# Fitting a helical minibinder to an endonuclease VII domain-containing protein

The target is an endonuclease VII domain-containing protein from Micrococcaceae.

Target sequence: MDPLLAVRIRQRYGITAVEYAAMLLDQHNLCAVCEKLRPLHVDHCHITGKVRGLVCRPCNTGMGMFNDDADRLLAAAEYITYHKDMMD

Starting binder sequence: SEKERRLREYQVEYERLRAEAKASKADPDERSALGALFDVVEIGLDAASLRLIEMAFERIRGILARN

Co-folded model of the target and the binder:
Amino acid sequence: MDPLLAVRIRQRYGITAVEYAAMLLDQHNLCAVCEKLRPLHVDHCHITGKVRGLVCRPCNTGMGMFNDDADRLLAAAEYITYHKDMMD
Amino acid sequence: SEKERRLREYQVEYERLRAEAKASKADPDERSALGALFDVVEIGLDAASLRLIEMAFERIRGILARN
């Protein structure tokens, strides 16, 4: 591992390397959103800047594409659910 | 000290587990998880945290045992 990893995590996300490691272990290396075993990135709230957890790139990118708008994400989920009936 | 002795033993174990992981049949997602767990071991070694190292070792061994 790059000995500068701890410095980069602290500078980039405002958490210590130990705090990052604790989150990883607490989540059992699973994405906090989809709970799948995937490469994880530090995620933080766009508005507050605070770290939320560790998430995989698809989940992180997907939330970002919706501008972290929970109402839009819920609407999209409802739209998909409503239309999964193949009779339409 | 006893802590320093255990840290040196864990340094040796870290290298052994890295070699075992390299030889393993872990899939790409498992390899990513192993990489992150080895990073945790390195963080633990740097912070002199036996607990972080031991927890990461347990997880690494668990992944390797399944492959």
């Amino acid at each position: 591992m790059d000995p500068l990893l701890a410095v980069r995590i602290r500078q980039r996300y405002g958490i210590t390397a130990v705090e990052y490691a604790a989150m990883l272990l607490d989540q059992h290396n699973l994405c906090a959103v989809c709970e799948k075993l995937r490469p994880l990135h530090v995620d933080h709230c766009h508005i507050t800047g605070k770290v939320r957890g560790l998430v995989c790139r698809p989940c992180n990118t997907g939330m970002g594409m919706f501008n972290d708008d929970a109402d839009r994400l819920l609407a999209a989920a409802e739209y998909i659910t409503y239309h999964k009936d193949m009779m339409d | 000290s006893e802590k320093e002795r255990r840290l040196r033993e864990y340094q040796v174990e870290y290298e052994r587990l890295r070699a075992e992981a390299k030889a393993s049949k872990a899939d790409p997602d498992e390899r990513s998880a192993l990489g992150a767990l080895f990073d945790v071991v390195e963080i633990g070694l740097d912070a002199a945290s036996l607990r972080l190292i031991e927890m990461a070792f347990e997880r690494i061994r668990g992944i390797l045992a399944r492959n």

Each variant's structure and change in binding are computed predictions, not measurements.

## The binder's second helix and its neighbour

Trial 1 makes the swap Ala33→Gly in the binder's second helix, which is predicted to be severely damaging. Alanine rests against target loop residues Asn29 and Leu37, whereas glycine only grazes them. The lost methyl group and glycine's low helix propensity may both contribute. The starting sequence remains the working design, the one on which further swaps are made.

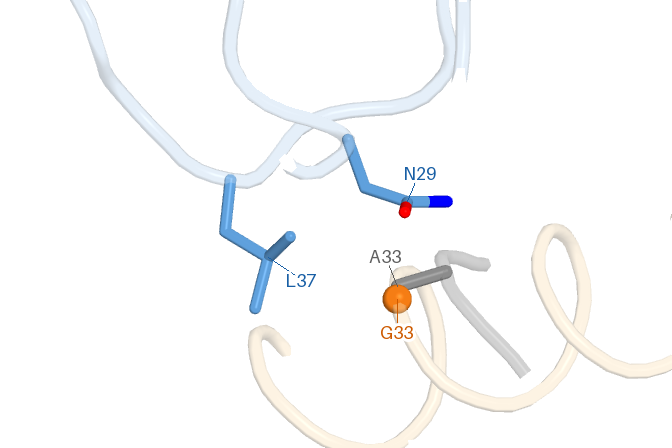
Ala33→Gly beside target Asn29 and Leu37, with the old side chain gray, the new one orange and target residues blue. Each close-up shows one of several predicted models, with close polar atoms joined by dashes; the text follows the consensus of the predictions, so the two can differ.

In trial 2, Ile43→Val, farther along the same helix, is expected to reduce affinity. Isoleucine spans target Met1, Ala17, Val18 and Ala21, while valine keeps only Ala17 and Val18. One carbon shorter, it appears too small to cover this nonpolar patch, so Ile43 stays.

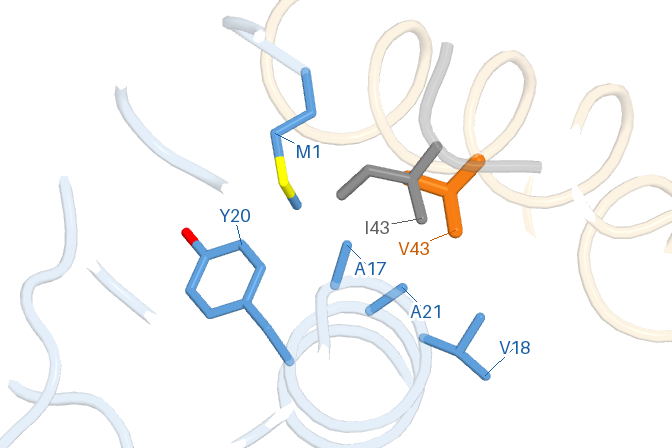
Ile43→Val with target Met1, Ala17, Val18, Tyr20 and Ala21.

Trial 3, Asp29→Thr/Arg59→Leu, is predicted to be highly damaging and is set aside. Binder Asp29 lies against target Leu37, and Arg59, on the third helix, meets target Leu25 and His28 while hydrogen bonding to the Leu25 backbone. A leucine side chain cannot make that bond, but the variant cannot be placed reliably on the target, and neither swap can be blamed alone.

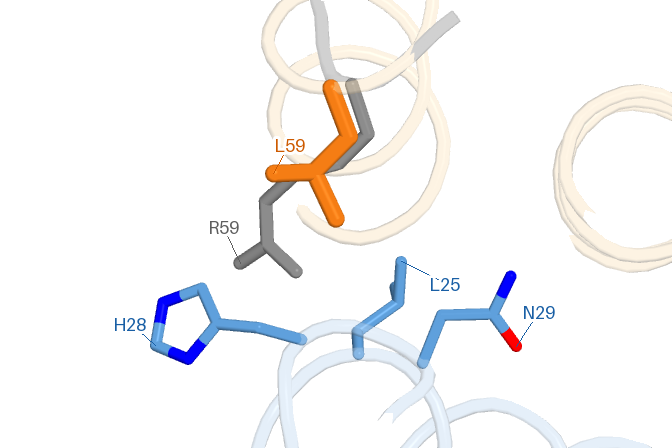
Arg59→Leu near target Leu25, His28 and Asn29.

Asp39→Leu, the second-helix swap of trial 4, is predicted to be tolerated, with no clear gain. The side chain leaves target Met1 and Leu5 for Tyr20. Nearby, binder Ile43 trades target Met1 for Ile9, and binder Leu45 picks up Met1. These shifts seem to balance out, and the working design keeps Asp39.

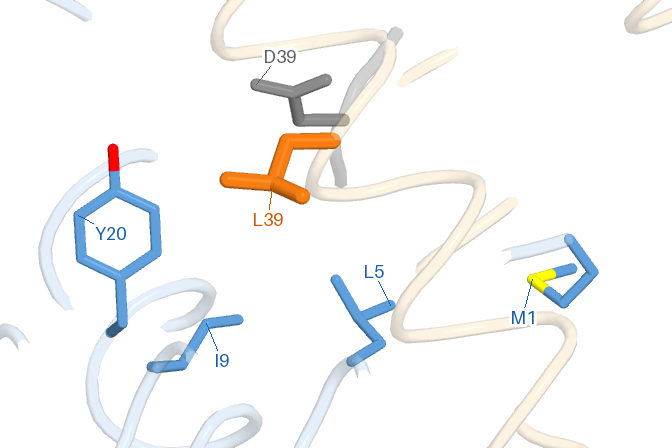
Asp39→Leu with target Met1, Leu5, Ile9 and Tyr20.

## Along the target helix that leads to His28

Trial 5 introduces Arg59→Gln, and this is expected to enhance affinity. Glutamine preserves the contacts with target Leu25 and His28, including the bond to the Leu25 backbone, and adds a hydrogen bond to His28. Binder Glu30 also settles against target Leu37. A shorter, neutral amide seems better matched to the polar groups at the end of this target helix. Gln59 enters the working design.

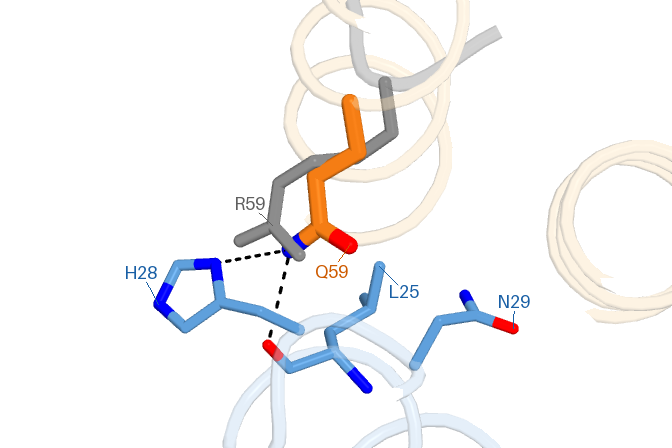
Arg59→Gln beside target Leu25, His28 and Asn29.

For trial 6, the pair Ala36→Ile/Gln59→Arg is expected to reduce affinity sharply and is not adopted. In the working design, Ala36 on the second helix sits against target Leu24, and Gln59 bonds to target His28; the variant has no dependable modelled arrangement. Because the starting design accommodates Arg59, suspicion falls mainly on isoleucine, whose branched bulk may hold the helices apart.

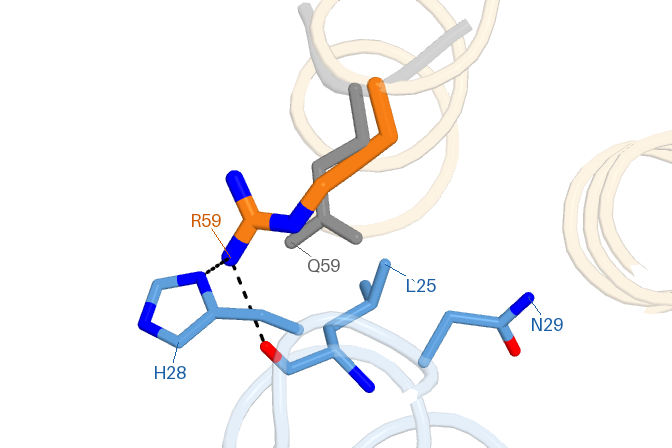
Gln59→Arg with target Leu25, His28 and Asn29.

Trial 7 tests Ile43→Met, predicted to be strongly damaging. Methionine reaches the same target residues as isoleucine, namely Met1, Ala17, Val18 and Ala21, although binder Glu42 loses its hydrogen bond to the Met1 backbone. The contacts hardly explain so large a change. Ordering a more flexible side chain may carry a cost, and isoleucine is retained.

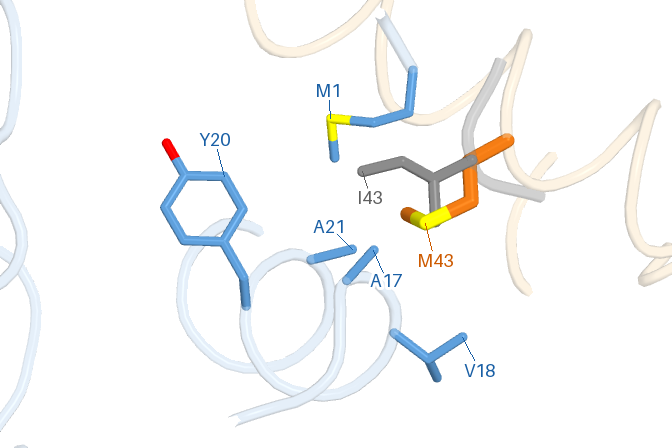
Ile43→Met among target Met1, Ala17, Val18, Tyr20 and Ala21.

In trial 8, the second-helix swaps Ser32→Met/Val40→Leu are expected to reduce affinity greatly, and neither is kept. Ser32 normally meets target Pro39, and Val40 lies against the target helix at Ala21 and Leu25. With both enlarged, the binder's placement becomes uncertain. Crowding is a plausible cause, though it could arise at either position.

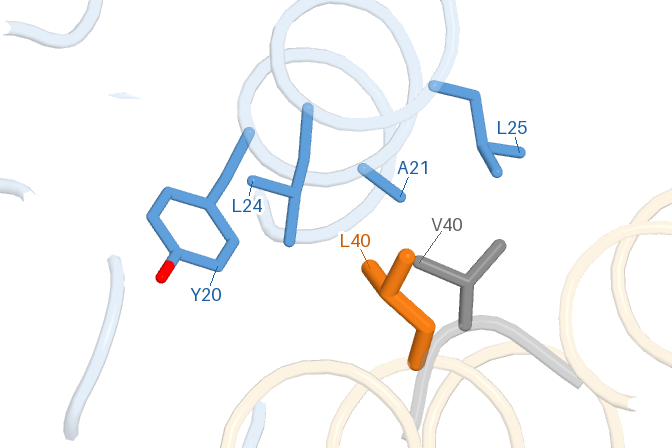
Val40→Leu with target Tyr20, Ala21, Leu24 and Leu25.

## The target's amino terminus and the adjoining helix

Trial 9 repeats Asp39→Leu, now alongside Gln59, and the swap is again predicted to be tolerated. Here aspartate only brushes target Met1, and leucine makes similarly faint contact with target Leu5 and Tyr20. Binder Glu42 loses both its packing and its hydrogen bond with Met1 at little apparent cost. This edge seems to offer a nonpolar residue at 39 little to grip, and Asp39 remains.

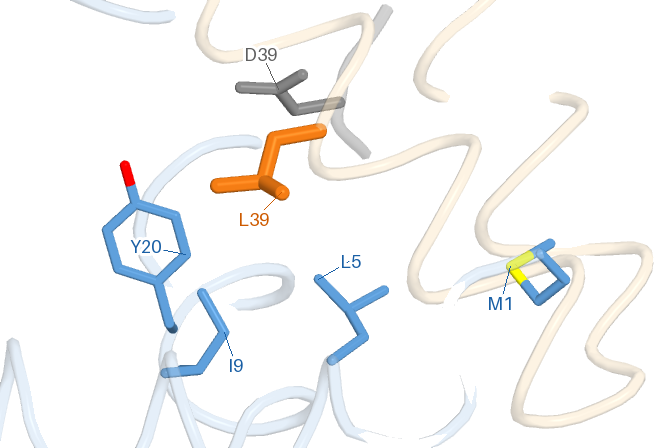
Asp39→Leu near target Met1, Leu5, Ile9 and Tyr20.

Affinity is expected to stay about level in trial 10, Ser32→Asp/Val40→Ala. Aspartate touches target Pro39 as serine does, while Ala40 holds target Leu25 but gives up Ala21. On the binder's third helix, Leu52 gains target Ala22 and Ala56 gains Leu25, but Gln59 loses its bond to target His28. The new packing may compensate for these losses. The working design is unchanged.

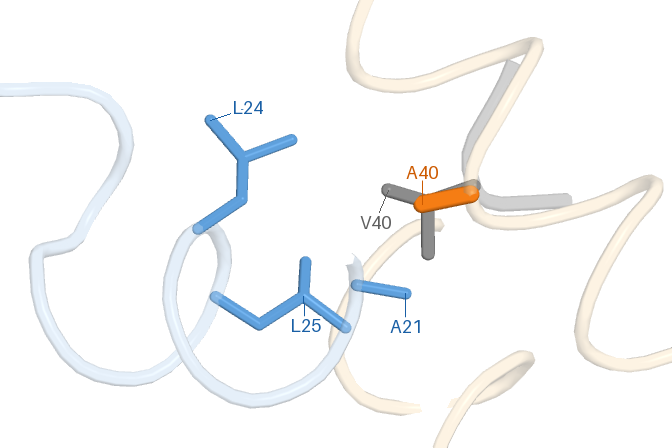
Val40→Ala facing target Ala21, Leu24 and Leu25.

Trial 11 reverses a charge on the second helix with Glu42→Lys, which is predicted to be tolerated but brings no benefit. Lysine still lies against target Met1 without glutamate's hydrogen bond to its backbone, and the bond from binder Gln59 to target His28 also disappears. Neither bond appears indispensable, nor does a negative charge at 42. The swap is not carried forward.

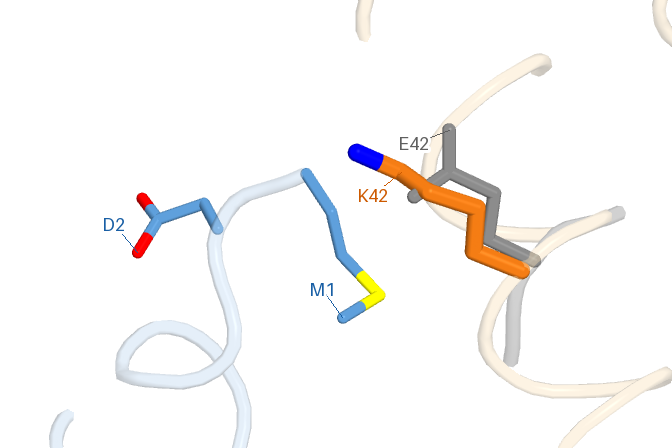
Glu42→Lys beside target Met1 and Asp2.

## The target loop and the surface around Leu25

Trial 12 combines Asp29→Asn/Met55→Arg and is predicted to be advantageous. Binder Asn29 keeps the contact with target Leu37 and adds a hydrogen bond to its backbone, perhaps because an amide can donate a bond where a carboxylate cannot. On the third helix, Arg55 lies against target Leu25 as methionine does, and also forms a salt bridge with target Asp26. Each swap thus adds a polar interaction while preserving packing, although their separate contributions are unknown. Both join the working design.

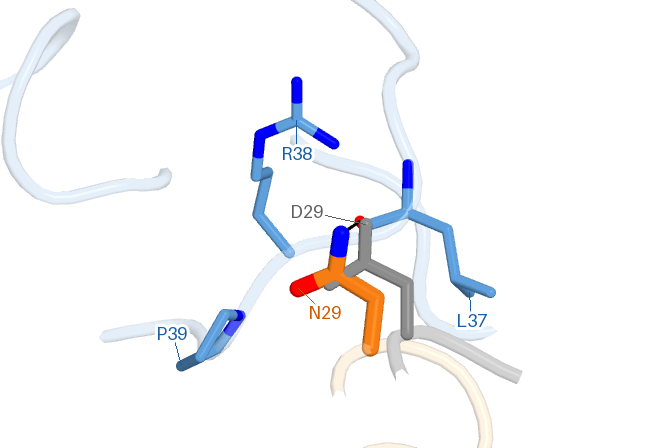
Asp29→Asn with target Leu37, Arg38 and Pro39.

With Ala33→Gly/Arg55→Met, trial 13 is expected to reduce affinity steeply. Glycine exchanges alanine's packing against target Asn29 and Leu37 for a hydrogen bond from its own backbone to target Asn29. Methionine keeps target Leu25 but forfeits the Asp26 salt bridge. In addition, binder Asn29 parts from target Leu37, and binder Ala36 from target Leu24. The result agrees with trial 1, though both swaps may contribute here, and both are discarded.

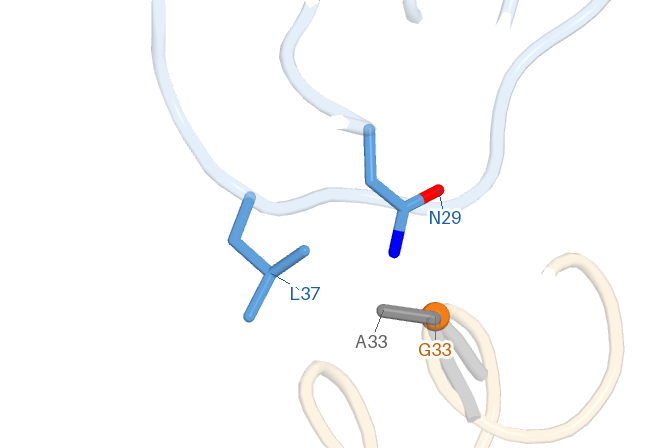
Ala33→Gly next to target Asn29 and Leu37.

Ala56→Val, made on the third helix in trial 14, is predicted to be severely damaging. Valine presses against target Leu25, which alanine only skims. Elsewhere, however, binder Asn29 loses its bond to the target Leu37 backbone, and binder Asp46 loses contact with target Met1. The extra bulk may tilt the binder, gaining a local contact at the expense of both ends of the interface. Ala56 stays.

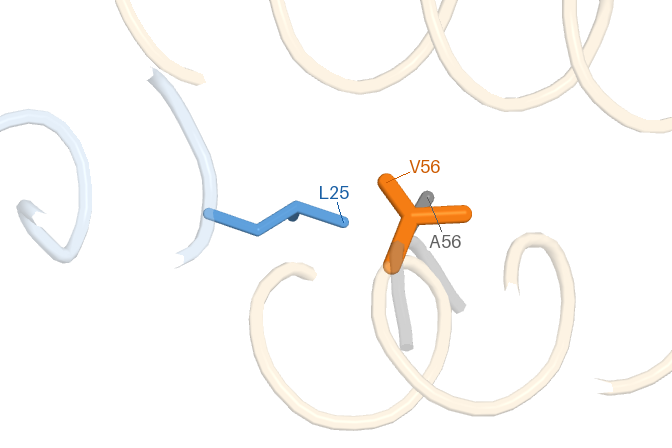
Ala56→Val opposite target Leu25.

## The two ends of the binder's second helix

Trial 15 makes the swap Ile43→Leu, which is expected to reduce affinity. In the current working design, isoleucine contacts target Leu5, Ala17, Val18 and Ala21, whereas leucine reaches Met1 and Ala17. Target Met1 also gains binder Asp39 as a partner and loses Asp46. Since the two side chains are isomers, the position of the branch seems to matter as well as size, and Ile43 is kept.

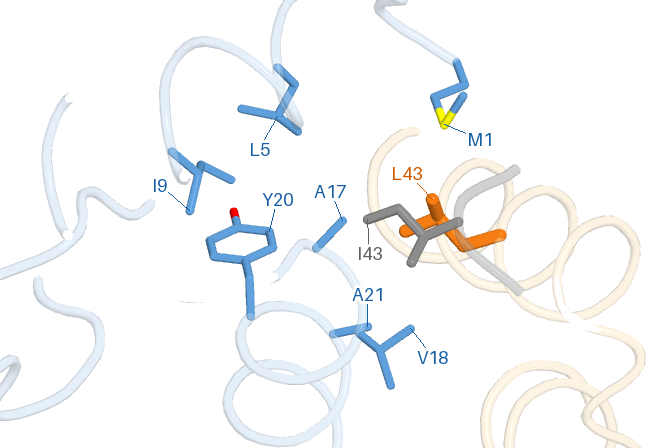
Ile43→Leu with target Met1, Leu5, Ile9, Ala17, Val18, Tyr20 and Ala21.

In trial 16, Glu30→Phe/Leu37→Met is predicted to be highly damaging and is left behind. Before the swaps, binder Glu30 rests on target Leu37, and binder Leu37 on target Asn29. Afterwards, no trustworthy model of the complex emerges. An aromatic ring might crowd the loop, or methionine might support it less firmly, but the trial cannot separate these possibilities.

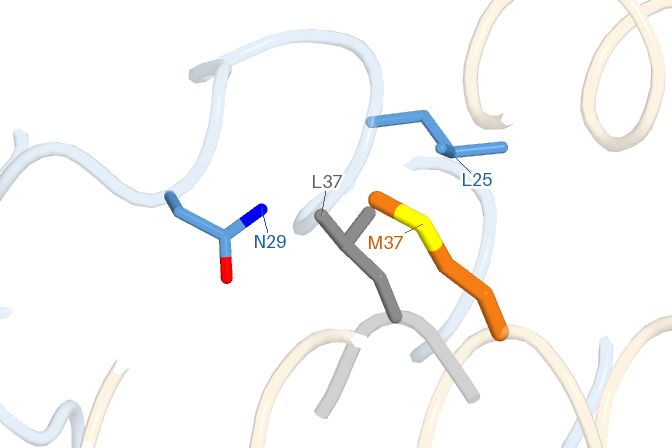
Binder Leu37→Met near target Leu25 and Asn29, with the variant superimposed on the earlier design's pose.

Trial 17 tries Leu45→Trp, and predicted affinity is essentially unchanged. Leucine has no consistent target partner, while tryptophan reaches target Met1. At the other end of the helix, binder Asn29 loses its bond to the target Leu37 backbone. The gain and loss may offset each other, and the working design retains Leu45.

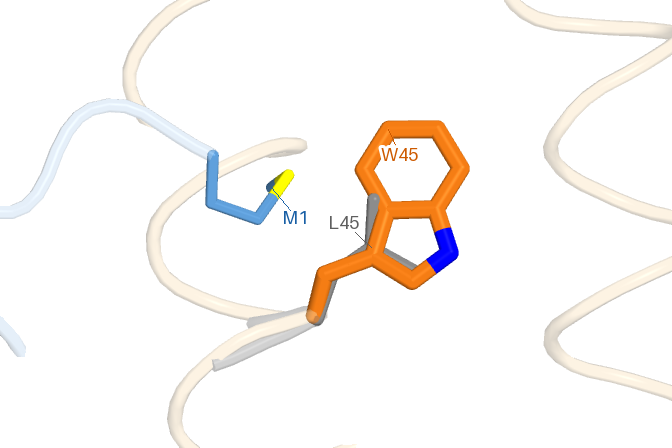
Leu45→Trp beside target Met1.

## The interface as a whole

The best design overall is that of trial 12, which differs from the start by Asp29→Asn/Met55→Arg/Arg59→Gln. Together these swaps are expected to enhance affinity greatly, and the interface is modelled with confidence.

Final binder sequence: SEKERRLREYQVEYERLRAEAKASKADPNERSALGALFDVVEIGLDAASLRLIERAFEQIRGILARN

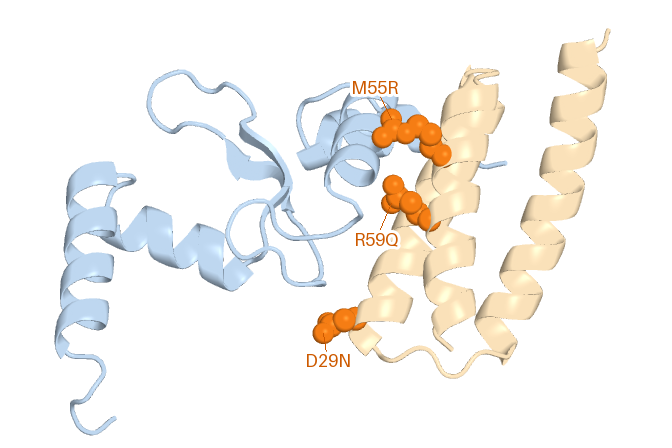
The final complex, with the target pale blue, the binder pale orange and side chains that differ from the start as orange spheres.

The predictions favor a closely fitted nonpolar core along the binder's second helix: Ala33 against target Asn29 and Leu37, Ala36 against Leu24, Val40 against Ala21, Leu24 and Leu25, and Ile43 against Leu5, Ala17, Val18 and Ala21. Shape appears especially important at 43, where isoleucine is preferred to valine, leucine and, most strongly, methionine. Binder Glu30, Ser32 and Leu37 line the target loop, while Leu52 adds cover over target Ala21.

Around this core, the predictions favor side chains that pack and make polar bonds at once. These are an amide at binder 59 for target His28 and the Leu25 backbone and, introduced as a pair, an amide at 29 for the target Leu37 backbone and arginine at 55 for target Asp26. Binder positions 39, 42 and 45, near the target's amino terminus, accept the swaps tried without predicted gain.

The predictions argue against glycine at 33 and against branched bulk in place of alanine at 56 and probably 36. They also disfavor Asp29→Thr/Arg59→Leu, Ser32→Met/Val40→Leu and Glu30→Phe/Leu37→Met, each judged only as a pair. On this target, they favor keeping the closely packed side chains compact and adding polar partners at the rim.